# Reading a barrel's edge: substitutions in a small binder for an allene oxide cyclase-like domain

The target is the allene oxide cyclase barrel-like domain-containing protein, possibly one domain of it. The binder covers a strip made mostly of two target strands, Gln2 to Leu8 and Ser94 to Tyr99. Phe96 offers a greasy, aromatic spot, with charges around it: Asp7 and Glu93 are acidic, while Lys53, Arg84, Arg95 and Lys98 are basic.

Target: MQIAGVDLYINHPRVALGSPDWIPDDLDLDGKPATSSDTHVILRAQAQTVLIKVRLFRDHGEGVATDSSFTTVLDQTLYLADRRFAVGDVLGESRFVKYIGGPQRWHARISVDDPDGYAHAIDVVLRPES

The binder is a 73-residue miniprotein. It meets this strip with its strand 2 (around residues 6 to 11), its strand 3 (around 16 to 23) and the loop between them. Much of the grip is backbone-to-backbone hydrogen bonding, as between neighboring strands of a sheet. Side chains add to it: the binder's Phe13 touches the target's Phe96, Asp17 forms a salt bridge with Lys98, and Glu20 forms one with Arg84.

Starting design: MKLNGKIKLTEGFSKGDIAEVYIGKKKYRLELLSSEKIEELEIVIMKVRATDEKGNPVDFIVVADKDDNDLLN

The two are predicted to dock like this:
């Protein structure tokens, strides 16, 4: 079930997702479409010329169908200490934070419209892990 | 509320949802008061309460469509 949707302007071609506590500045994409820590994801996305579209879904085990043309670029567990999920500019100039409840550990499956370039649309499926 | 063109709420929110928006040094707490999807027009109408850090609330209406346009306050 979709639980949020936002269009977001970013200054640099990276968007940060996950814990709202810190904006990661030490994660390096190293040519990949996405990279992550236990708490944050950095994802290659289109800066400045458009608002990037981000959709957030909660999956309670039933499965969530997202856009079939998207490619999964990250599939792992995130630790969200405050049970909040953030999406924002890596410099912290703009952020959206949603309270999602549930446990602190969430399996995240993140899919994009353009895995080889700069994403314009991003789907995030969160499934509670405990 | 117009978030300086940097963040637009679109769809998928439910009544009672709590969110926060940060723009520069400013923080707003958002509460979704209602949400209605009008299928014939492909729009969502949301009533949102935004509260600043001083506790001053403002209620506003967001009209979201597939063209990413927030037309009304």

Structures and outcomes alike are computed, not measured in a laboratory. Each variant is compared with the reference, the best design so far, and replaces it only if it ranks better.

## Two strands along the target's edge

What happens when both strands gain charge? The first variant is I7V + K8R + I18E + Y22K. In the starting design, Ile7 lies against the target's Ser94 and Arg95. Lys8 and Ile18 pair through their backbones with Asp7 and Tyr99. Tyr22 pairs with Arg95 and also rests its ring on Arg95 and Val97.

Prediction: the variant ranks better and becomes the reference. Arg8 now forms a salt bridge with Asp7, although Lys53, a like charge, is close by. The side chain of Lys22 hydrogen-bonds to the backbone of Gly92. Val7 makes only light contact, and Glu18 keeps just the backbone bond. The opposite charges of Arg8 and Asp7 may help, but the four substitutions are not separated.

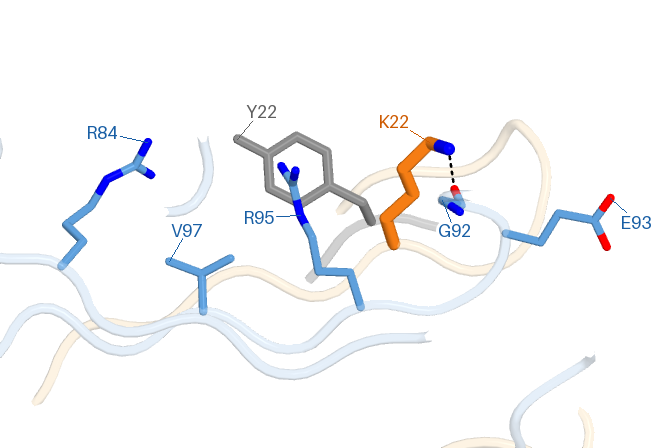
Close-up of Y22K near the target's Arg84, Gly92, Glu93, Arg95 and Val97, with the old side chain in gray, the new one in orange and the target's residues in blue. Each close-up shows one of several predicted models, with close polar atoms joined by dashes; the text follows the consensus of the predictions, so the two can differ.

Can more bulk on the same strands add to the grip? The next variant is V7I + E11F + V21L + K22E. In the reference, Val7 skims Val6, Asp7 and Leu8 of the target. Glu11 makes backbone hydrogen bonds to Gln2 and Gly5, Val21 touches Phe96, and Lys22 reaches Gly92.

Prediction: this variant is expected to be a far weaker binder, so the reference stays. Phe11 spreads over Gln2 to Gly5, Ile7 reaches Leu8 and Ser94, and Glu22 forms a salt bridge with Arg95. The contacts don't explain the drop, since several look richer than before.

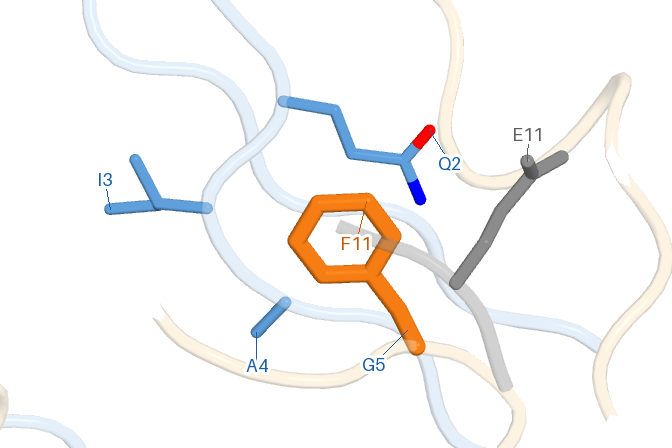
Close-up of E11F with the target's Gln2, Ile3, Ala4 and Gly5.

Does a positive charge suit position 10? The variant is T10K + A19I + P57A. Thr10 pairs with the target's Gly5 through the backbone, and its side chain hydrogen-bonds to the backbone of Gly5 and Val6. Ala19 sits against Phe96, while Pro57 has no lasting contact.

Prediction: the combination ranks far worse, and the reference holds. Lys10 does form a salt bridge with Asp7, but the binder shifts and Arg8 loses its own bridge to that residue. Ile19 now only skims Arg95 and Phe96. Perhaps the larger Ile19 fits poorly where alanine sat, though the combination can't settle it.

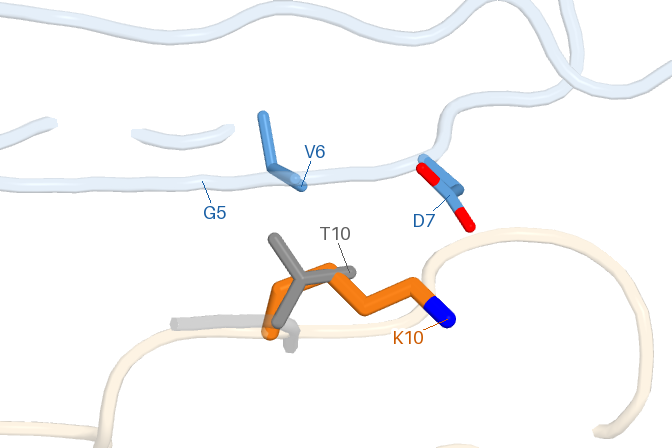
Close-up of T10K with the target's Gly5, Val6 and Asp7.

## Around Phe96 and the arginines

How much do side-chain sizes matter around Phe96? The variant is L9A + A19I + E20D. Leu9 makes light contact with Gly5, Val6 and Phe96, and Ala19 touches Phe96. Glu20 forms salt bridges with both Arg84 and Arg95 and pairs with Val97 through the backbone.

Prediction: binding is predicted to be greatly diminished, and the reference is unchanged. The binder shifts again. Ala9 and Ile19 both touch Phe96, but Asp20 bridges only Arg95. The shorter aspartate may be less able to serve two arginines, although the shift could equally be responsible.

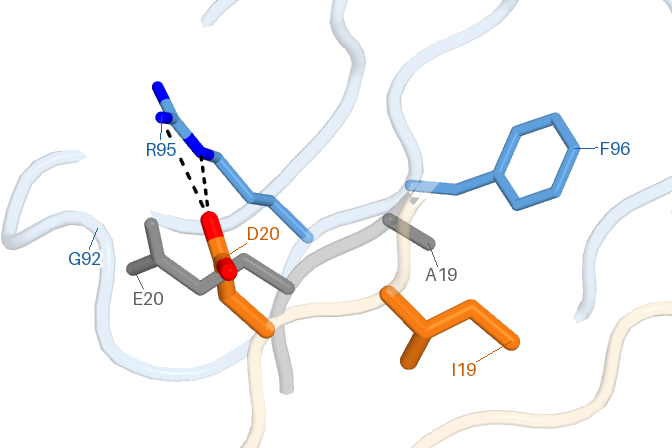
Close-up of E20D and A19I with the target's Gly92, Arg95 and Phe96, the old binder laid onto the new pose.

Can leucines replace charged residues at the two ends of strand 2? This variant is K6L + E11L + E20D. Lys6 pairs with Tyr9 of the target and rests against it. Glu11 makes backbone bonds to Gln2 and Gly5, and Glu20 bridges the two arginines.

Prediction: the variant ranks far worse and is not carried forward. The model finds no dependable placement for it, so there are no new contacts to read. One plausible reason is that leucine's greasy side chain suits these polar surroundings less well than a charged one.

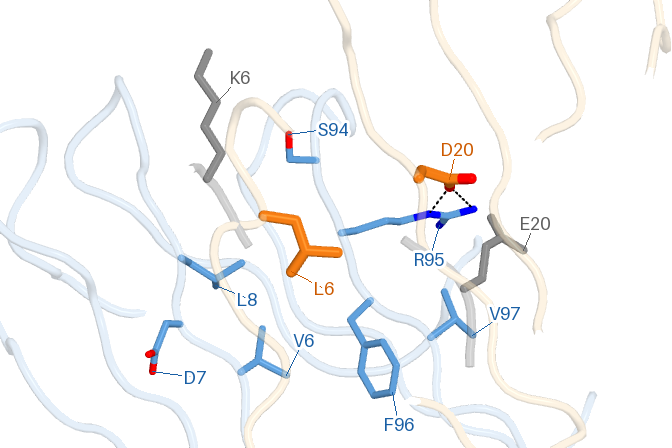
Close-up of K6L and E20D with the target's Val6, Asp7, Leu8, Ser94, Arg95, Phe96 and Val97.

Does the loop need its aromatic ring? The variant is K6L + F13Q + A19I. Phe13 touches Ala4, Gly5, Phe96 and Lys98 of the target, Lys6 sits at Tyr9, and Ala19 lies against Phe96.

Prediction: it is expected to bind far worse, leaving the reference in place. Again no trustworthy arrangement emerges. Glutamine is polar and has no ring, so it is probably a poorer partner for Phe96, but F13Q is not tested alone.

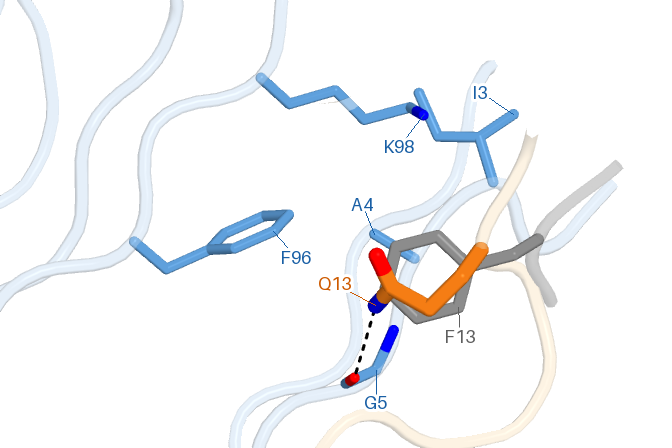
Close-up of F13Q with the target's Ile3, Ala4, Gly5, Phe96 and Lys98.

## The Asp7 side and strand 3

What does lysine at position 10 do in different company? The variant is T10K + I23V + A50I. Thr10 still bonds to Gly5 and Val6, Ile23 touches Ser94, and Ala50 has no lasting contact with the target.

Prediction: the variant is predicted to bind better and becomes the new reference. Lys10 keeps its backbone pairing with Gly5 and forms a salt bridge with Asp7. The binder shifts, Lys6 gains a salt bridge with Glu93, and Leu9 settles against Phe96. Neither Val23 nor Ile50 has a steady contact. Opposite charges at Lys10 and Asp7 are a likely help, but the same bridge appeared in the earlier, losing T10K combination, so it is not enough by itself.

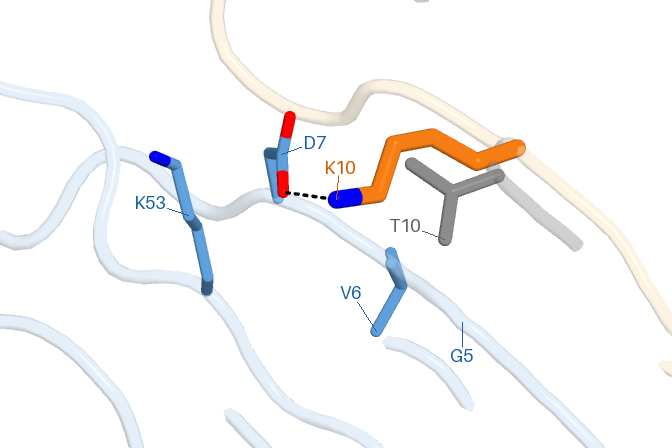
Close-up of T10K with the target's Gly5, Val6, Asp7 and Lys53.

Can strand 3 give up some of its acids? The variant is D17Y + E20Q + K22R + K27E. In the new reference, Asp17 forms a salt bridge with Lys98, and its side chain hydrogen-bonds to the backbone of Tyr99. Glu20 pairs with and bridges Arg95, Lys22 pairs with Glu93, and Lys27 grazes Gly92.

Prediction: binding is predicted to fall sharply, and the reference stays. The model offers no reliable pose. D17Y and E20Q remove negative charges that face Lys98 and Arg95, which is a likely part of the loss.

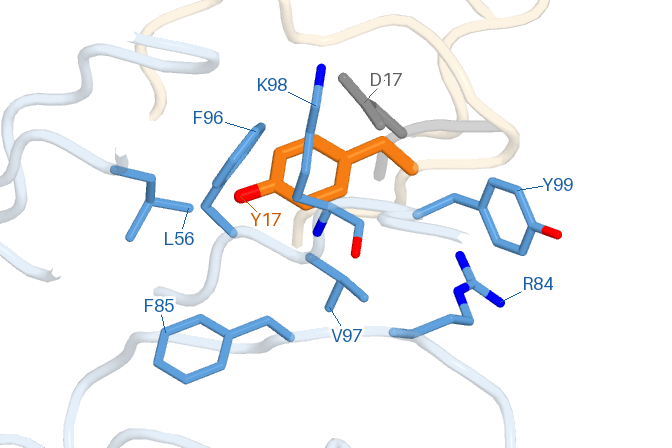
Close-up of D17Y with the target's Leu56, Arg84, Phe85, Phe96, Val97, Lys98 and Tyr99, the variant laid onto the earlier design's pose.

Do near look-alikes serve as well? The variant is L9M + F13Q + E18D + K27R. Leu9 and Phe13 both touch Phe96. Glu18 forms a salt bridge with Arg84 and pairs with Val97, while Lys27 only brushes Gly92.

Prediction: the variant ranks far worse, so nothing is carried forward. Its placement is too uncertain to interpret. F13Q again puts a polar side chain opposite Phe96, which may weaken that greasy contact.

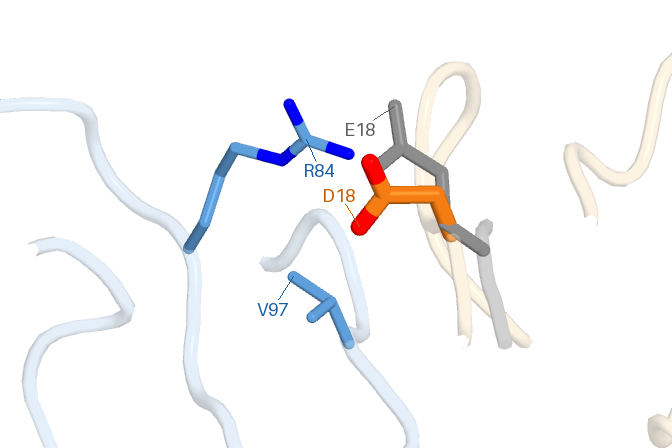
Close-up of E18D with the target's Arg84 and Val97, the variant laid onto the earlier design's pose.

## Strand 2, from its first residues to the loop

Could position 10 be greasy instead? The variant is V7I + K10L + E39P + M46Y. Val7 touches Leu8 and Ser94, and Lys10 holds Gly5 and Asp7. Glu39 and Met46 have no steady target contact.

Prediction: this is expected to be a much weaker binder, and the reference survives. No convincing pose is found. Leucine cannot form a salt bridge with Asp7, a plausible but unisolated cause.

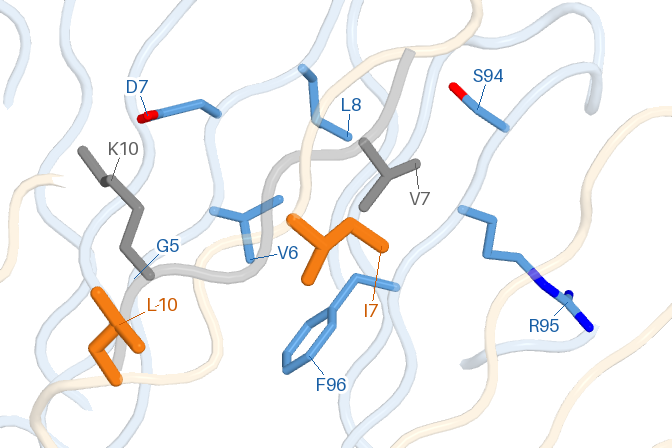
Close-up of V7I and K10L with the target's Gly5, Val6, Asp7, Leu8, Ser94, Arg95 and Phe96.

What if the charge at position 10 is reversed? The variant is K10E + E11L + F13L + D17Q. Lys10 bridges Asp7, and Glu11 hydrogen-bonds to Gln2 and pairs with Gly5. Phe13 touches Phe96, and Asp17 bridges Lys98.

Prediction: the set ranks far worse than the reference, which remains. The model cannot place the binder with confidence. Glu10 would bring a negative charge toward Asp7, so repulsion is a reasonable suspect.

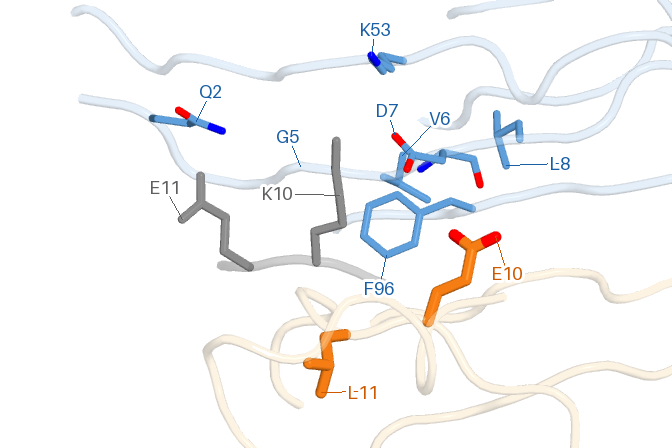
Close-up of K10E and E11L with the target's Gln2, Gly5, Val6, Asp7, Leu8, Lys53 and Phe96, the variant laid onto the earlier design's pose.

Is there room for a ring beside Leu51? The variant is G5F + R8K + K22H + K27T. The binder's Gly5 grazes the target's Leu51, and Arg8 pairs with Asp7 and rests against it. Lys22 pairs with Glu93, and Lys27 grazes Gly92.

Prediction: binding is predicted to be far worse, and the reference is kept. With no settled pose, the contacts cannot say why. The large jump in size from glycine to phenylalanine is one possibility.

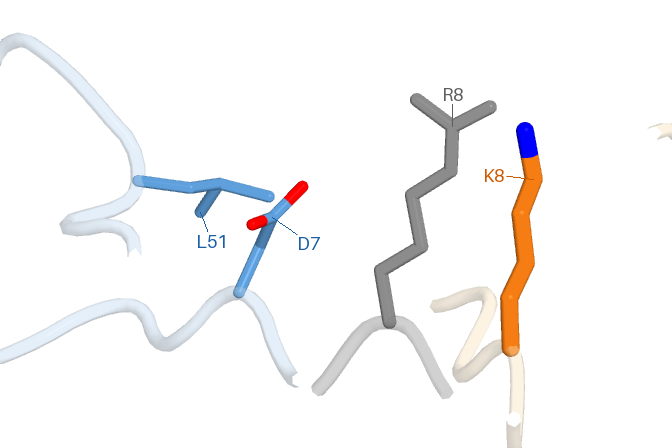
Close-up of R8K with the target's Asp7 and Leu51, the variant laid onto the earlier design's pose.

Does threonine at position 10 work with bulkier neighbors? The variant is K10T + E11F + V21L + K22E. Lys10 bridges Asp7, Glu11 bonds to Gln2 and Gly5, Val21 skims Glu93 and Ser94, and Lys22 lies against Glu93.

Prediction: the variant ranks far worse and is set aside. It has no well-defined pose. In the reference's arrangement, Glu22 would put like charge beside Glu93, which may contribute.

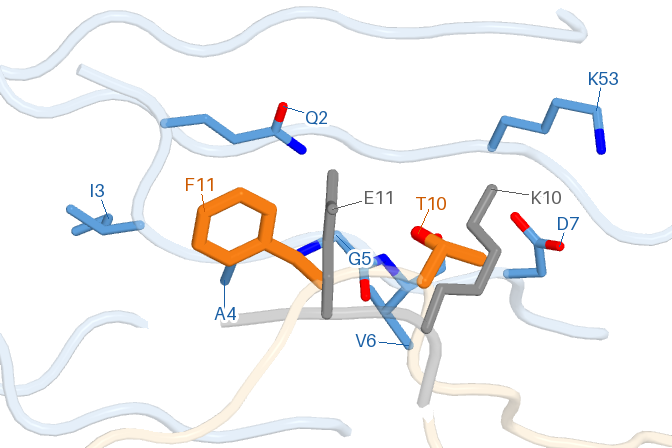
Close-up of K10T and E11F with the target's Gln2, Ile3, Ala4, Gly5, Val6, Asp7 and Lys53.

## Where the loop meets strand 3

How much rests on the acids of strand 3? The variant is S14N + E18A + E20D. Ser14 hydrogen-bonds to Lys98, Glu18 bridges Arg84, and Glu20 bridges Arg95.

Prediction: it is expected to bind far worse, and the reference stands. This time the pose can be read. Asn14 keeps the bond to Lys98, and Asp20 keeps its bridge to Arg95. Ala18 retains only the backbone pairing with Val97. The missing charge opposite Arg84 is the clearest loss, and probably matters.

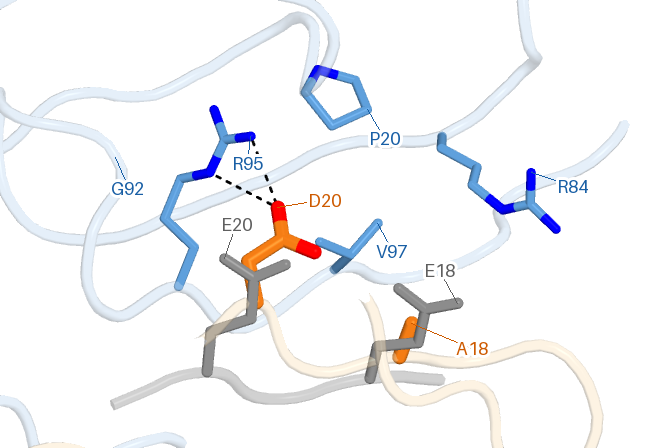
Close-up of E20D and E18A with the target's Pro20, Arg84, Gly92, Arg95 and Val97.

Can the greasy contacts with Phe96 be traded away? The variant is V7I + L9G + F13N. Val7 touches Leu8 and Ser94, while Leu9 and Phe13 both lie against Phe96.

Prediction: binding is predicted to diminish greatly, with no change of reference. Ile7 moves to Val6, and Gly9 only grazes the target's Gly5. Asn13 touches Ala4, and its side chain hydrogen-bonds to the backbone of Gly5. Both greasy contacts with Phe96 are gone, a likely reason for the loss.

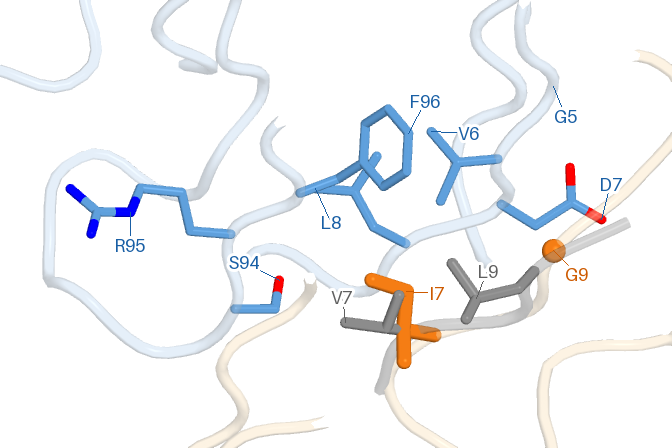
Close-up of V7I and L9G with the target's Gly5, Val6, Asp7, Leu8, Ser94, Arg95 and Phe96.

Will a neutral twin of glutamate do? The variant is L9Y + G12A + E18Q. Leu9 touches Phe96, the backbone of Gly12 hydrogen-bonds to Lys98, and Glu18 bridges Arg84.

Prediction: the variant ranks far worse, and the reference is unchanged. The model gives no firm pose. Glutamine is close to glutamate in size but has no charge to offer Arg84, which may be part of the answer.

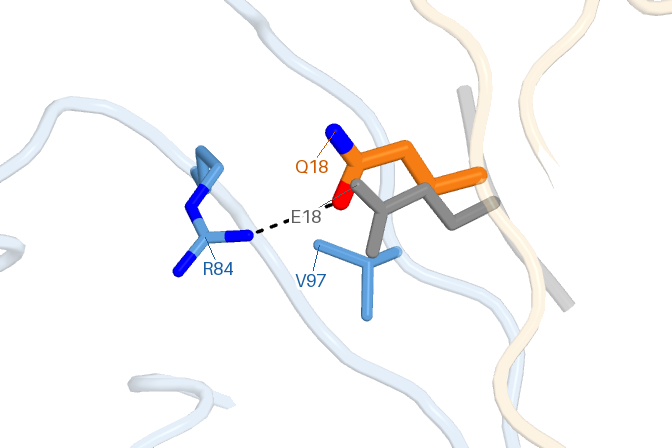
Close-up of E18Q with the target's Arg84 and Val97.

Can greasy contact stand in for charge on both strands? The variant is V7I + R8K + K10T + E18I. Val7 touches Leu8 and Ser94, and Arg8 rests against Asp7. Lys10 bridges Asp7, and Glu18 bridges Arg84.

Prediction: this is expected to be a far weaker binder than the reference. Ile7 touches Val6, Leu8 and Phe96, and Ile18 lies against Val97. Lys8 keeps only its backbone pairing, and Thr10 bonds to Gly5. The bridges to Asp7 and Arg84 are both lost, and the added greasy contact probably doesn't make up for them.

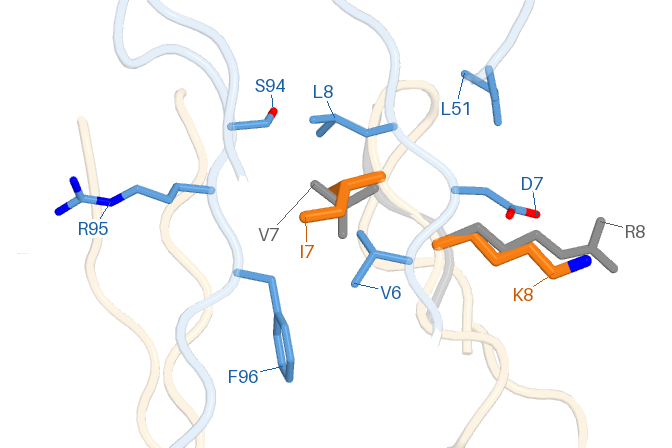
Close-up of V7I and R8K with the target's Val6, Asp7, Leu8, Leu51, Ser94, Arg95 and Phe96.

## The best design

The overall best is the variant that brought in T10K + I23V + A50I on top of I7V + K8R + I18E + Y22K. It is predicted to bind far better than the starting design, with a confident modelled interface.

Final design: MKLNGKVRLKEGFSKGDEAEVKVGKKKYRLELLSSEKIEELEIVIMKVRITDEKGNPVDFIVVADKDDNDLLN

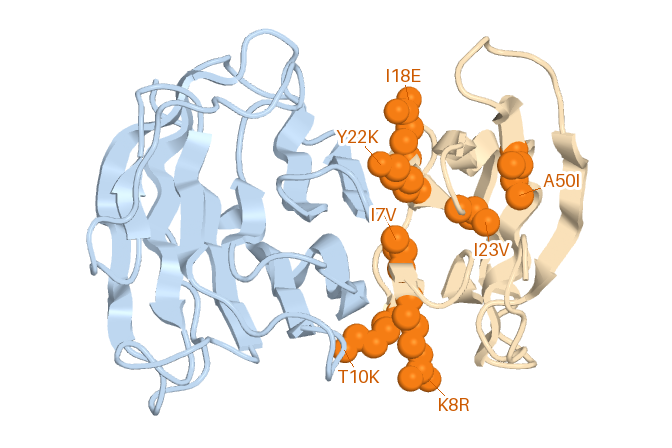
The whole final complex, with the target in pale blue, the binder in pale orange and the side chains that differ from the start as orange spheres.

## What this target wants from a binder

The predictions favor two strands that pair with the target's edge by backbone, carrying side chains matched to the charges beside them. Because substitutions always came in groups, each lesson is a tendency, not a proven effect.

Facing Asp7, position 10 favors lysine. Leucine, glutamate and threonine all appear there in losing sets, though lysine also lost once in other company. Arginine at position 8 belongs to the best design, and both sets with R8K lose. At the edge near Tyr9 and Glu93, Lys6 is worth keeping.

Strand 3 favors acids against the target's basic residues: Asp17 for Lys98, Glu18 for Arg84 and Glu20 for Arg95. Neutral replacements lose in every set, and so do those that swap glutamate for the shorter aspartate. Lys22 suits the neighborhood of Glu93, but K22R also sits in a losing set, so charge may not be the whole story.

Phe96 favors greasy partners, Leu9 and Phe13, with small Ala19 nearby. Avoid polar residues at position 13 and added bulk at position 19. Val7 and Glu11 also look best left alone: isoleucine at 7, and phenylalanine or leucine at 11, appear only in sets that lose, even where they touch more of the target. More contact is not, by itself, a better predicted binder.